# Editing a minibinder against ribosomal protein uS3

The target is small ribosomal subunit protein uS3 from Alkaliphilus oremlandii.

Target sequence: MGQKVNPHGLRVGIIKDWDTKWYANKRDFGDLLVEDNEIRKFVKKKLFLSGVSRIEIERAANNKVKVNVHTAKPGMVIGKGGQGVEDLRKDIEKISKKNVAVNVIEVKRPETDAQLVAENVAFQLERRVSFRRAMKQVMQRAMKSGAKGIKVATSGRLGGAEMARTEGYSQGNVPLQTLRADINYGFAEADTTYGKLGIKVWIYKGEVLPTKGRVASNNEEVVGNVEKNTRGKKREAK

Starting binder: NIFKEAFKNFLKYKKDDDNPELMKLAKKLLEMIKSGDYEDDEEFDDLFEEFMDAGDEYYEEDYQ

Folding the sequences together gives this model.
């Protein structure tokens, strides 16, 4: 006799996850999810060369939207005199029709950011670098940069083979059975002449078990002070 | 091809930046991607690294 608890307890129009921190009534919920997706797709596409790890969207009262862009190259995102980040803010306002603020947050160690690593592998595969060489190269760089473990898996028509398969490597300790371990995950696709390849990356950076809640595990907090309000204001005055 | 689109977007959104050498590098890389002259190609890799280094010098040093 196995009765599962029905998750229909989702009667509150609040969704909180790593990338989304807002609530809405049930009429607006779907529209805001679509809008979030449009913003993420636009920002990812516009800032691809800057290396965008994640995009956090926070919504508050009075039609305020805050977009946190985690990037390997904050200078390229911000641009000369803050022009880049001001242009990005305006572009997102065209999508959302709301009051947008943009924060740019630096990814201090891109070599251990699983999303950026996955995208790096995908880039190499599109240039037809050997998938084994690409995977091993990024694994070596991640371990050198202080990762405790890394796993990389590539799926599809590897090397142009007719049959799709998955090949993966791991190095160090990747405790996937302990899902509460701090494992950073990323996924990317590579478009090849034989179809798409999928790249999955798991990076274990180590357990951080603080007795106090103020352990700075957060590249986000360090760069949050680079908000470009002052530069944007100065840019406008000129 | 997402990387072809990435260089197109860079040229579109950064065209007003006063760094014609950086724009020249981006245009050349885009042309090599369009022609397919980038597969395991040492010249492409060298130019790509040069572009990223020049971009870091231009954008990241001003940021700091």
């Amino acid at each position: 006799m196995g009765q599962k608890v029905n998750p229909h307890g989702l009667r509150v129009g609040i969704i909180k996850d790593w990338d989304t921190k807002w609530y809405a009534n049930k009429r607006d919920f779907g529209d805001l999810l679509v809008e979030d997706n449009e913003i993420r797709k636009f920002v990812k596409k516009k800032l691809f060369l800057s290396g965008v790890s994640r995009i956090e969207i926070e919504r508050a009262a009075n039609n305020k939207v805050k977009v946190n862009v985690h990037t390997a190259k904050p200078g390229m995102v911000i641009g000369k005199g803050g022009q880049g980040v001001e242009d990005l803010r305006k572009d997102i306002e065209k999508i959302s029709k709301k009051n947008v603020a943009v924060n740019v947050i630096e990814v201090k160690r891109p070599e251990t950011d699983a999303q950026l690593v996955a995208e790096n592998v995908a880039f190499q595969l599109e240039r037809r670098v050997s998938f084994r060489r690409a995977m091993k190269q990024v694994m070596q760089r991640a371990m050198k940069s202080g990762a405790k473990g890394i796993k990389v898996a590539t799926s599809g028509r590897l090397g142009g083979a007719e049959m799709a398969r998955t090949e993966g490597y791991s190095q160090g300790n990747v405790p996937l059975q302990t899902l509460r371990a701090d494992i950073n995950y990323g996924f990317a696709e590579a478009d090849t002449t034989y179809g798409k390849l999928g790249i999955k990356v798991w990076i274990y950076k180590g357990e951080v078990l603080p007795t106090k809640g103020r352990v700075a595990s957060n590249n986000e907090e360090v760069v949050g002070n680079v908000e470009k309000n002052t530069r944007g204001k100065k840019r406008e005055a000129k | 091809n997402i990387f072809k689109e990435a260089f197109k977007n860079f040229l579109k959104y950064k065209k007003d930046d006063d760094n014609p050498e950086l724009m020249k590098l981006a245009k050349k890389l885009l042309e090599m991607i369009k022609s397919g002259d980038y597969e395991d190609d040492e010249e492409f890799d060298d130019l790509f690294e040069e572009f990223m280094d020049a971009g870091d010098e231009y954008y990241e040093e001003d940021y700091q």

Every structure and binding outcome here comes from computational prediction, not from measurement.

## The surface around target K73, G75 and M76

Step 1 is K14M, in a binder loop where K14 hydrogen-bonds to the backbone of target M76. If it goes ahead, the starting design is predicted to remain by far the better binder. The edited binder cannot be placed on the target with confidence. Methionine's side chain cannot donate that hydrogen bond, which may matter in this starting arrangement. The edit is dropped.

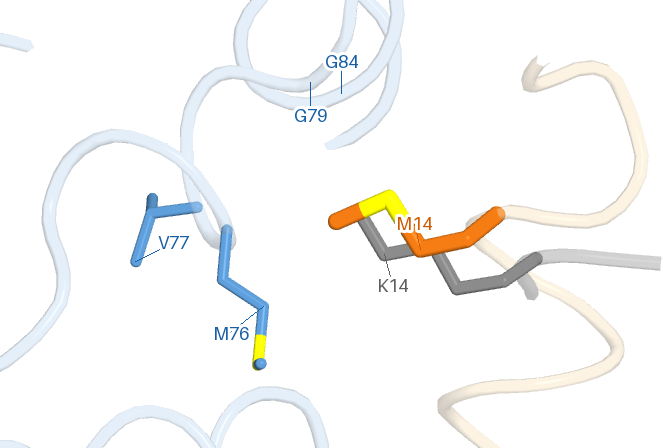
K14M near target M76, V77, G79 and G84, with the old side chain in gray, the new one in orange and target residues in blue. Each close-up shows one of several predicted models, with close polar atoms joined by dashes; the discussion ignores those that don't recur across predictions.

Step 2 is M52L in binder helix 3, where M52 rests against target K73. With this edit, the binder is predicted to bind about as before. L52 only grazes K73, while binder F10 and K14 reach target M76, so gains and losses may cancel. The starting design remains the running best.

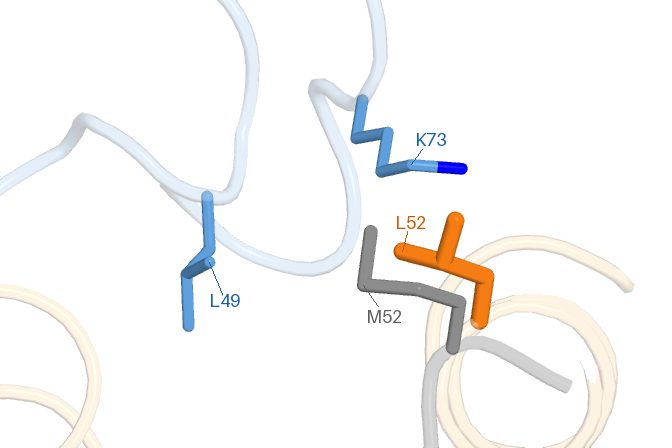
M52L beside target L49 and K73.

Step 3 is E60Y, also in helix 3. Binder E60 lies against target K73, P74 and G75 and hydrogen-bonds to the backbone of G75 and M76. The edit seems to enhance predicted affinity greatly and becomes the running best. The binder shifts: Y60 meets target V222, binder F10 moves from target L49 to M76, and binder D17 reaches target K80. The gain may come from removing a charge and reseating the binder more than from any one contact.

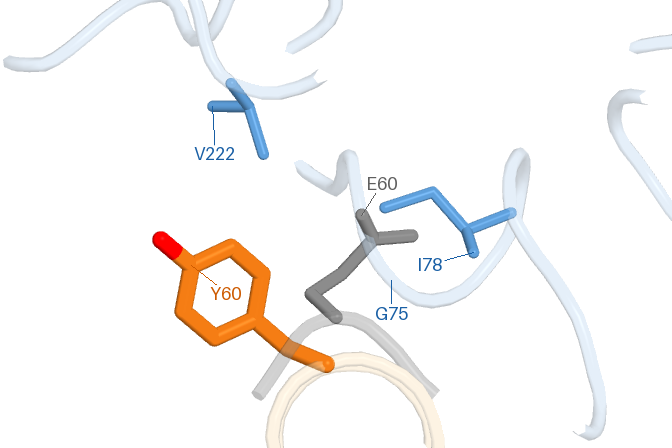
E60Y with target G75, I78 and V222, the old binder overlaid on the new pose.

## Target F123, R127 and the K80 loop

Step 4 is F3L+Y38D+F48Y. Binder F3, in helix 1, touches target F48 and F123. Binder Y38, in a loop, lies against target R127, and the binder's own F48, in helix 3, touches target L49. This form is predicted to grip slightly less tightly and is dropped. L3 keeps both partners and Y48 adds F123, but D38 holds R127 only by a backbone hydrogen bond. Losing the ring against the arginine may be the cost, though no edit is isolated.

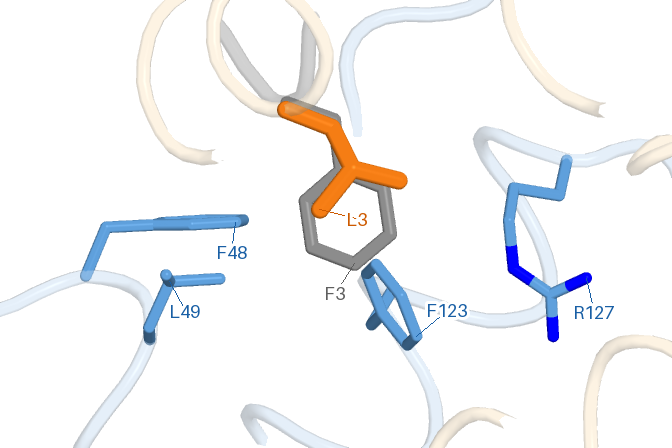
F3L among target F48, L49, F123 and R127.

Step 5 is Y38D+M52L+Y59F. Binder Y38 touches target R127, M52 now spans target L49, K73 and M76, and Y59 in helix 3 covers target G75, M76, G79 and K80. If these edits go ahead, the running best is expected to be the better binder, so it stays. D38 and F59 keep their partners, while L52 loses M76. These small contact changes do not single out a cause.

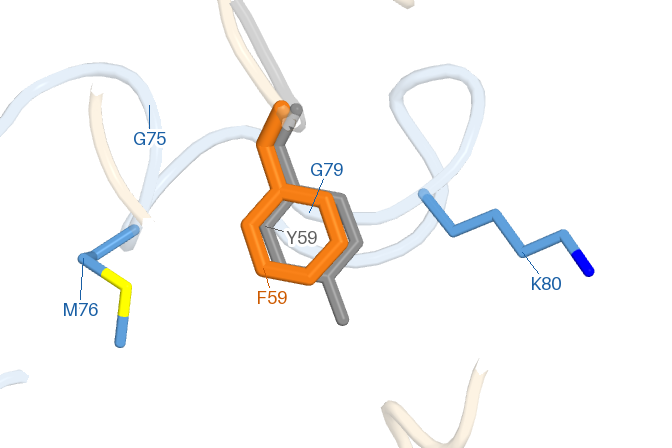
Y59F against target G75, M76, G79 and K80.

Step 6 is D62S, near the end of helix 3. Binder D62 forms a salt bridge with target K80 and a hydrogen bond to the backbone of target G81. The binder is now predicted to bind far less readily, and the edit is dropped. No reliable placement emerges. Serine is shorter and uncharged, so it probably cannot hold this target loop as aspartate does.

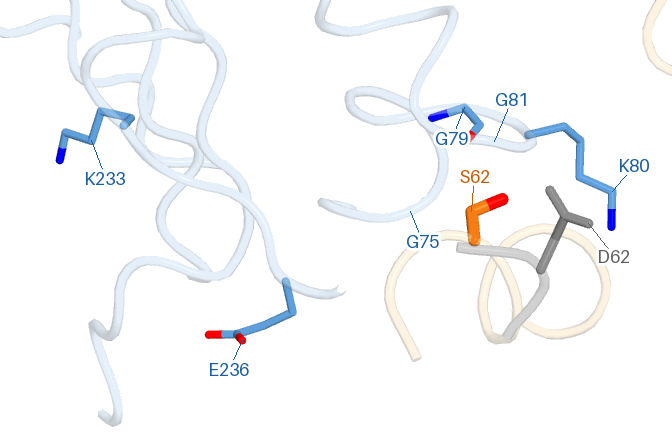
D62S near target G75, G79, K80 and G81.

Step 7 is M52L+Y59F, changing the methionine on target L49, K73 and M76 and the tyrosine over target G75, M76, G79 and K80. The pair seems to leave predicted affinity intact and is not kept. L52 again loses M76, and F59 covers the same patch, suggesting the hydroxyl is dispensable. Step 5 differs only by Y38D, which implicates that edit in the earlier loss.

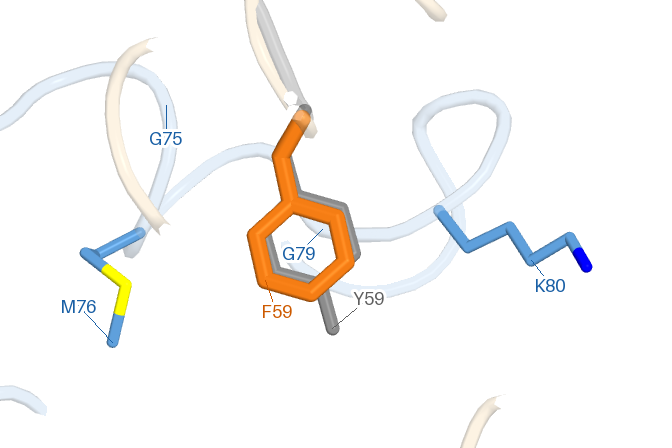
Y59F with target G75, M76, G79 and K80.

Step 8 is F3L alone, replacing the ring that touches target F48 and F123. The F3L form is predicted to grip about as tightly and is not kept. L3 retains only F123, which binder F48 now also reaches, perhaps making up for the smaller side chain.

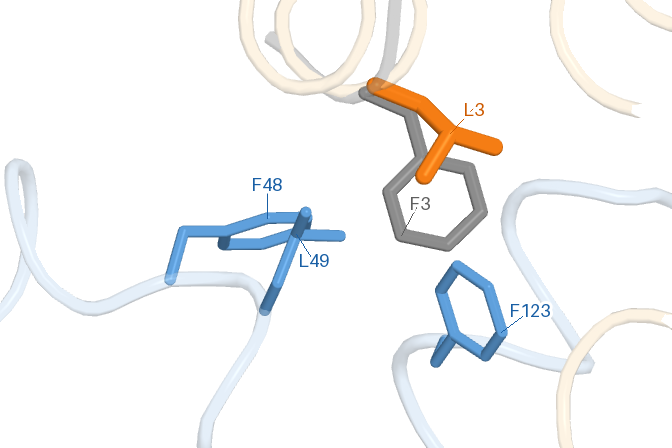
F3L beside target F48, L49 and F123.

Step 9 is F3I+E39Q+D62S. Binder F3 touches target F48 and F123, E39 in a binder loop pairs with target R128, and D62 holds target K80 and G81. If the set goes ahead, the running best is predicted to bind better, so it stays. The binder shifts, with I3 keeping both partners and Q39 hydrogen-bonding to target R128 and the E126 backbone. S62 bonds to the backbone of target G79. Given step 6, losing D62 is a plausible cause.

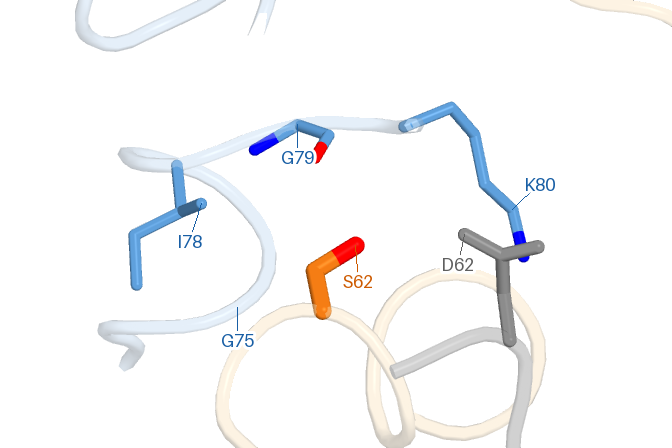
D62S with target G75, I78, G79 and K80, the old binder overlaid on the new pose.

## Target L49, K73 and their neighbours

Step 10 is F7Y+D53E+Y59W. Binder F7 in helix 1 touches target L49, D53 in helix 3 forms a salt bridge with target K73, and Y59 covers the patch around target M76. With these edits, predicted binding is about as before, and none is kept. Y7 and W59 retain their partners, while E53 hardly reaches K73. The binder shifts and helix 1 trades contacts on target F48 for others on K46 and L49, possibly an even exchange.

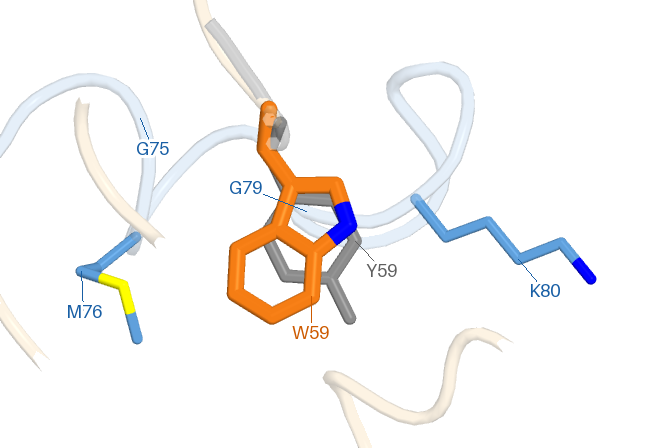
Y59W over target G75, M76, G79 and K80.

Step 11 is F3L+M52L, changing the ring on target F48 and F123 and the methionine on target L49, K73 and M76. The pair seems to enhance predicted affinity and joins E60Y in the running best. L3 keeps F123, L52 keeps L49 and K73, and binder F48 gains F123. Each edit was neutral alone, although M52L was tested singly only before E60Y. The contacts do not explain why the combination helps.

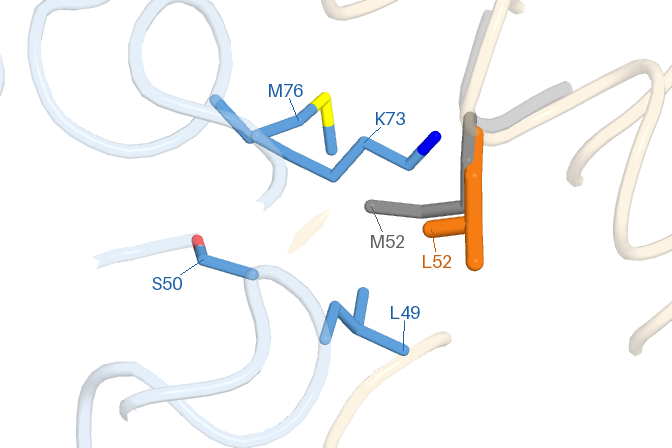
M52L among target L49, S50, K73 and M76.

## The target surface from F123 to R133

Step 12 is E39Q, at the binder's salt bridge with target R128. The E39Q form is predicted to grip about as tightly and is not kept. Q39 lies along target R127 and R128, which suggests that neutral contact can stand in for this charge pair.

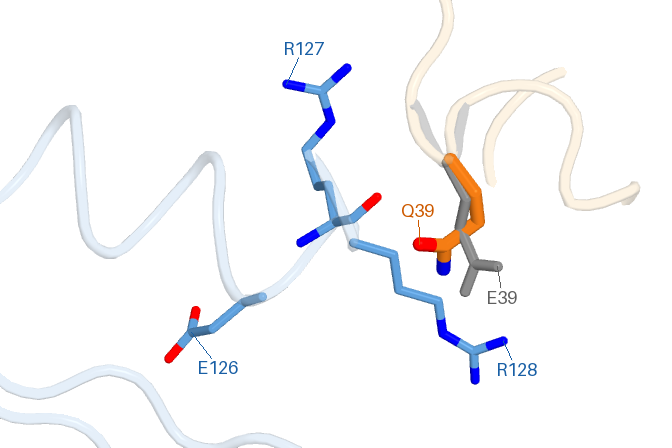
E39Q beside target E126, R127 and R128.

Step 13 is F7T+D45W. Binder F7 touches target L49, and D45 in helix 3 forms a salt bridge with target R127. If both go ahead, the running best is expected to remain the better binder, so they are dropped. T7 makes no consistent contact. W45 lies on target F123 and R127 without the charge pair, and binder D40 loses its salt bridge with target R133. Lost hydrophobic cover, lost charge pairing or both could be responsible.

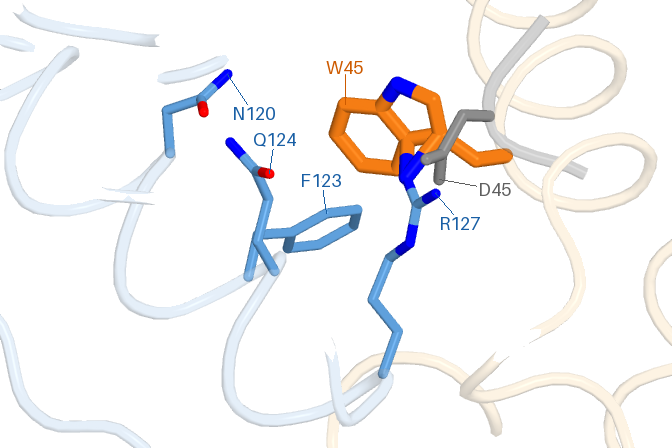
D45W near target N120, F123, Q124 and R127.

Step 14 is K14M+E39Q+F48Y. Binder K14 by now only brushes target G79 and G84, E39 pairs with target R128, and binder F48 touches target L49 and F123. The binder is now predicted to bind more readily, and all three edits enter the running best. M14 settles on target M76, Q39 lies along R127 and R128, and Y48 keeps both partners. Binder D16 also gains a salt bridge with target K80. Unlike in step 1, K14 has no hydrogen bond to lose, which may be why methionine is now acceptable. No single edit can take the credit.

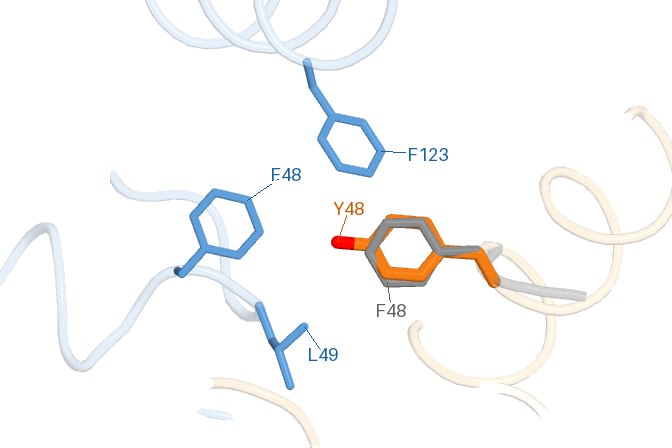
Binder edit F48Y facing target F48, L49 and F123.

## Around target I78

Step 15 is Y60E, restoring the original glutamate where binder Y60 now touches target I78. It seems to diminish predicted affinity greatly and is dropped. E60 touches target G75 and sits close to target E106, while binder M14 and D16 lose their holds on target M76 and K80. Repulsion between the glutamates may contribute, and the result agrees with step 3.

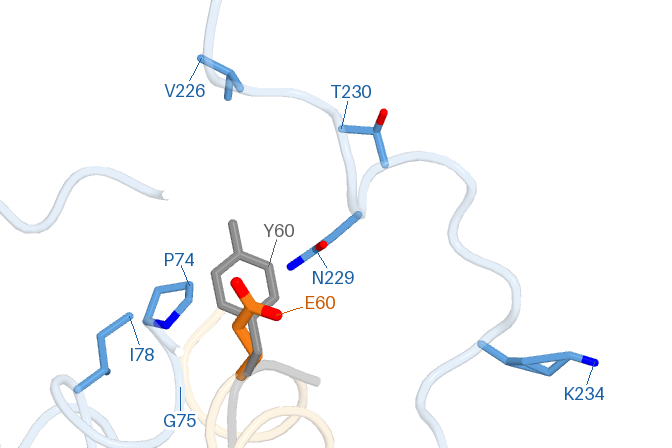
Y60E near target P74, G75 and I78.

## What the uS3 surface wants

The overall best is the design from step 14, F3L+K14M+E39Q+F48Y+M52L+E60Y. It is predicted to bind far better than the start, with a confidently modelled interface.

Final binder: NILKEAFKNFLKYMKDDDNPELMKLAKKLLEMIKSGDYQDDEEFDDLYEEFLDAGDEYYYEDYQ

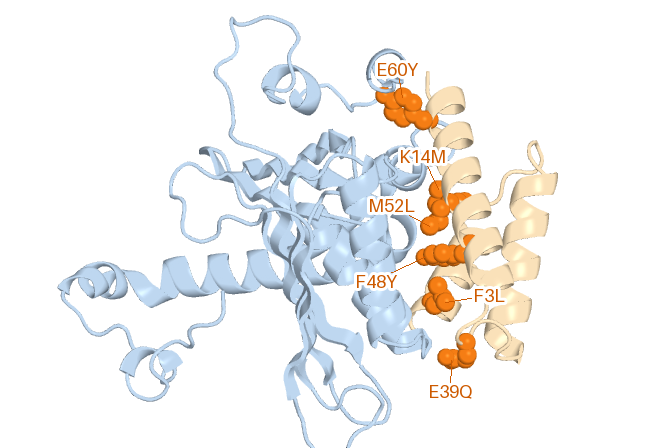
The whole final complex, with the target in pale blue, the binder in pale orange and side chains that differ from the start as orange spheres.

The predictions most clearly favor tyrosine over glutamate at binder position 60, near target I78, and aspartate over serine at 62, beside target K80 and G81. Binder position 59 covers the patch around target M76 and appears to accept any of the three aromatic side chains tried.

Across target L49, M76 and F123, they favor hydrophobic cover from the binder: leucines together at 3 and 52, and aromatic rings at 7 and 48. Methionine at 14 fits the later design but not the starting one.

Around target R127 and R133, the favored design keeps binder Y38 and the acids D40 and D45, while position 39 can be neutral. Binder D53 and D16 pair with target K73 and K80.

The predictions argue against E60, S62, D38 and the pair F7T+D45W. They also favor judging each edit in the current pose, since a residue's role can change as the binder shifts.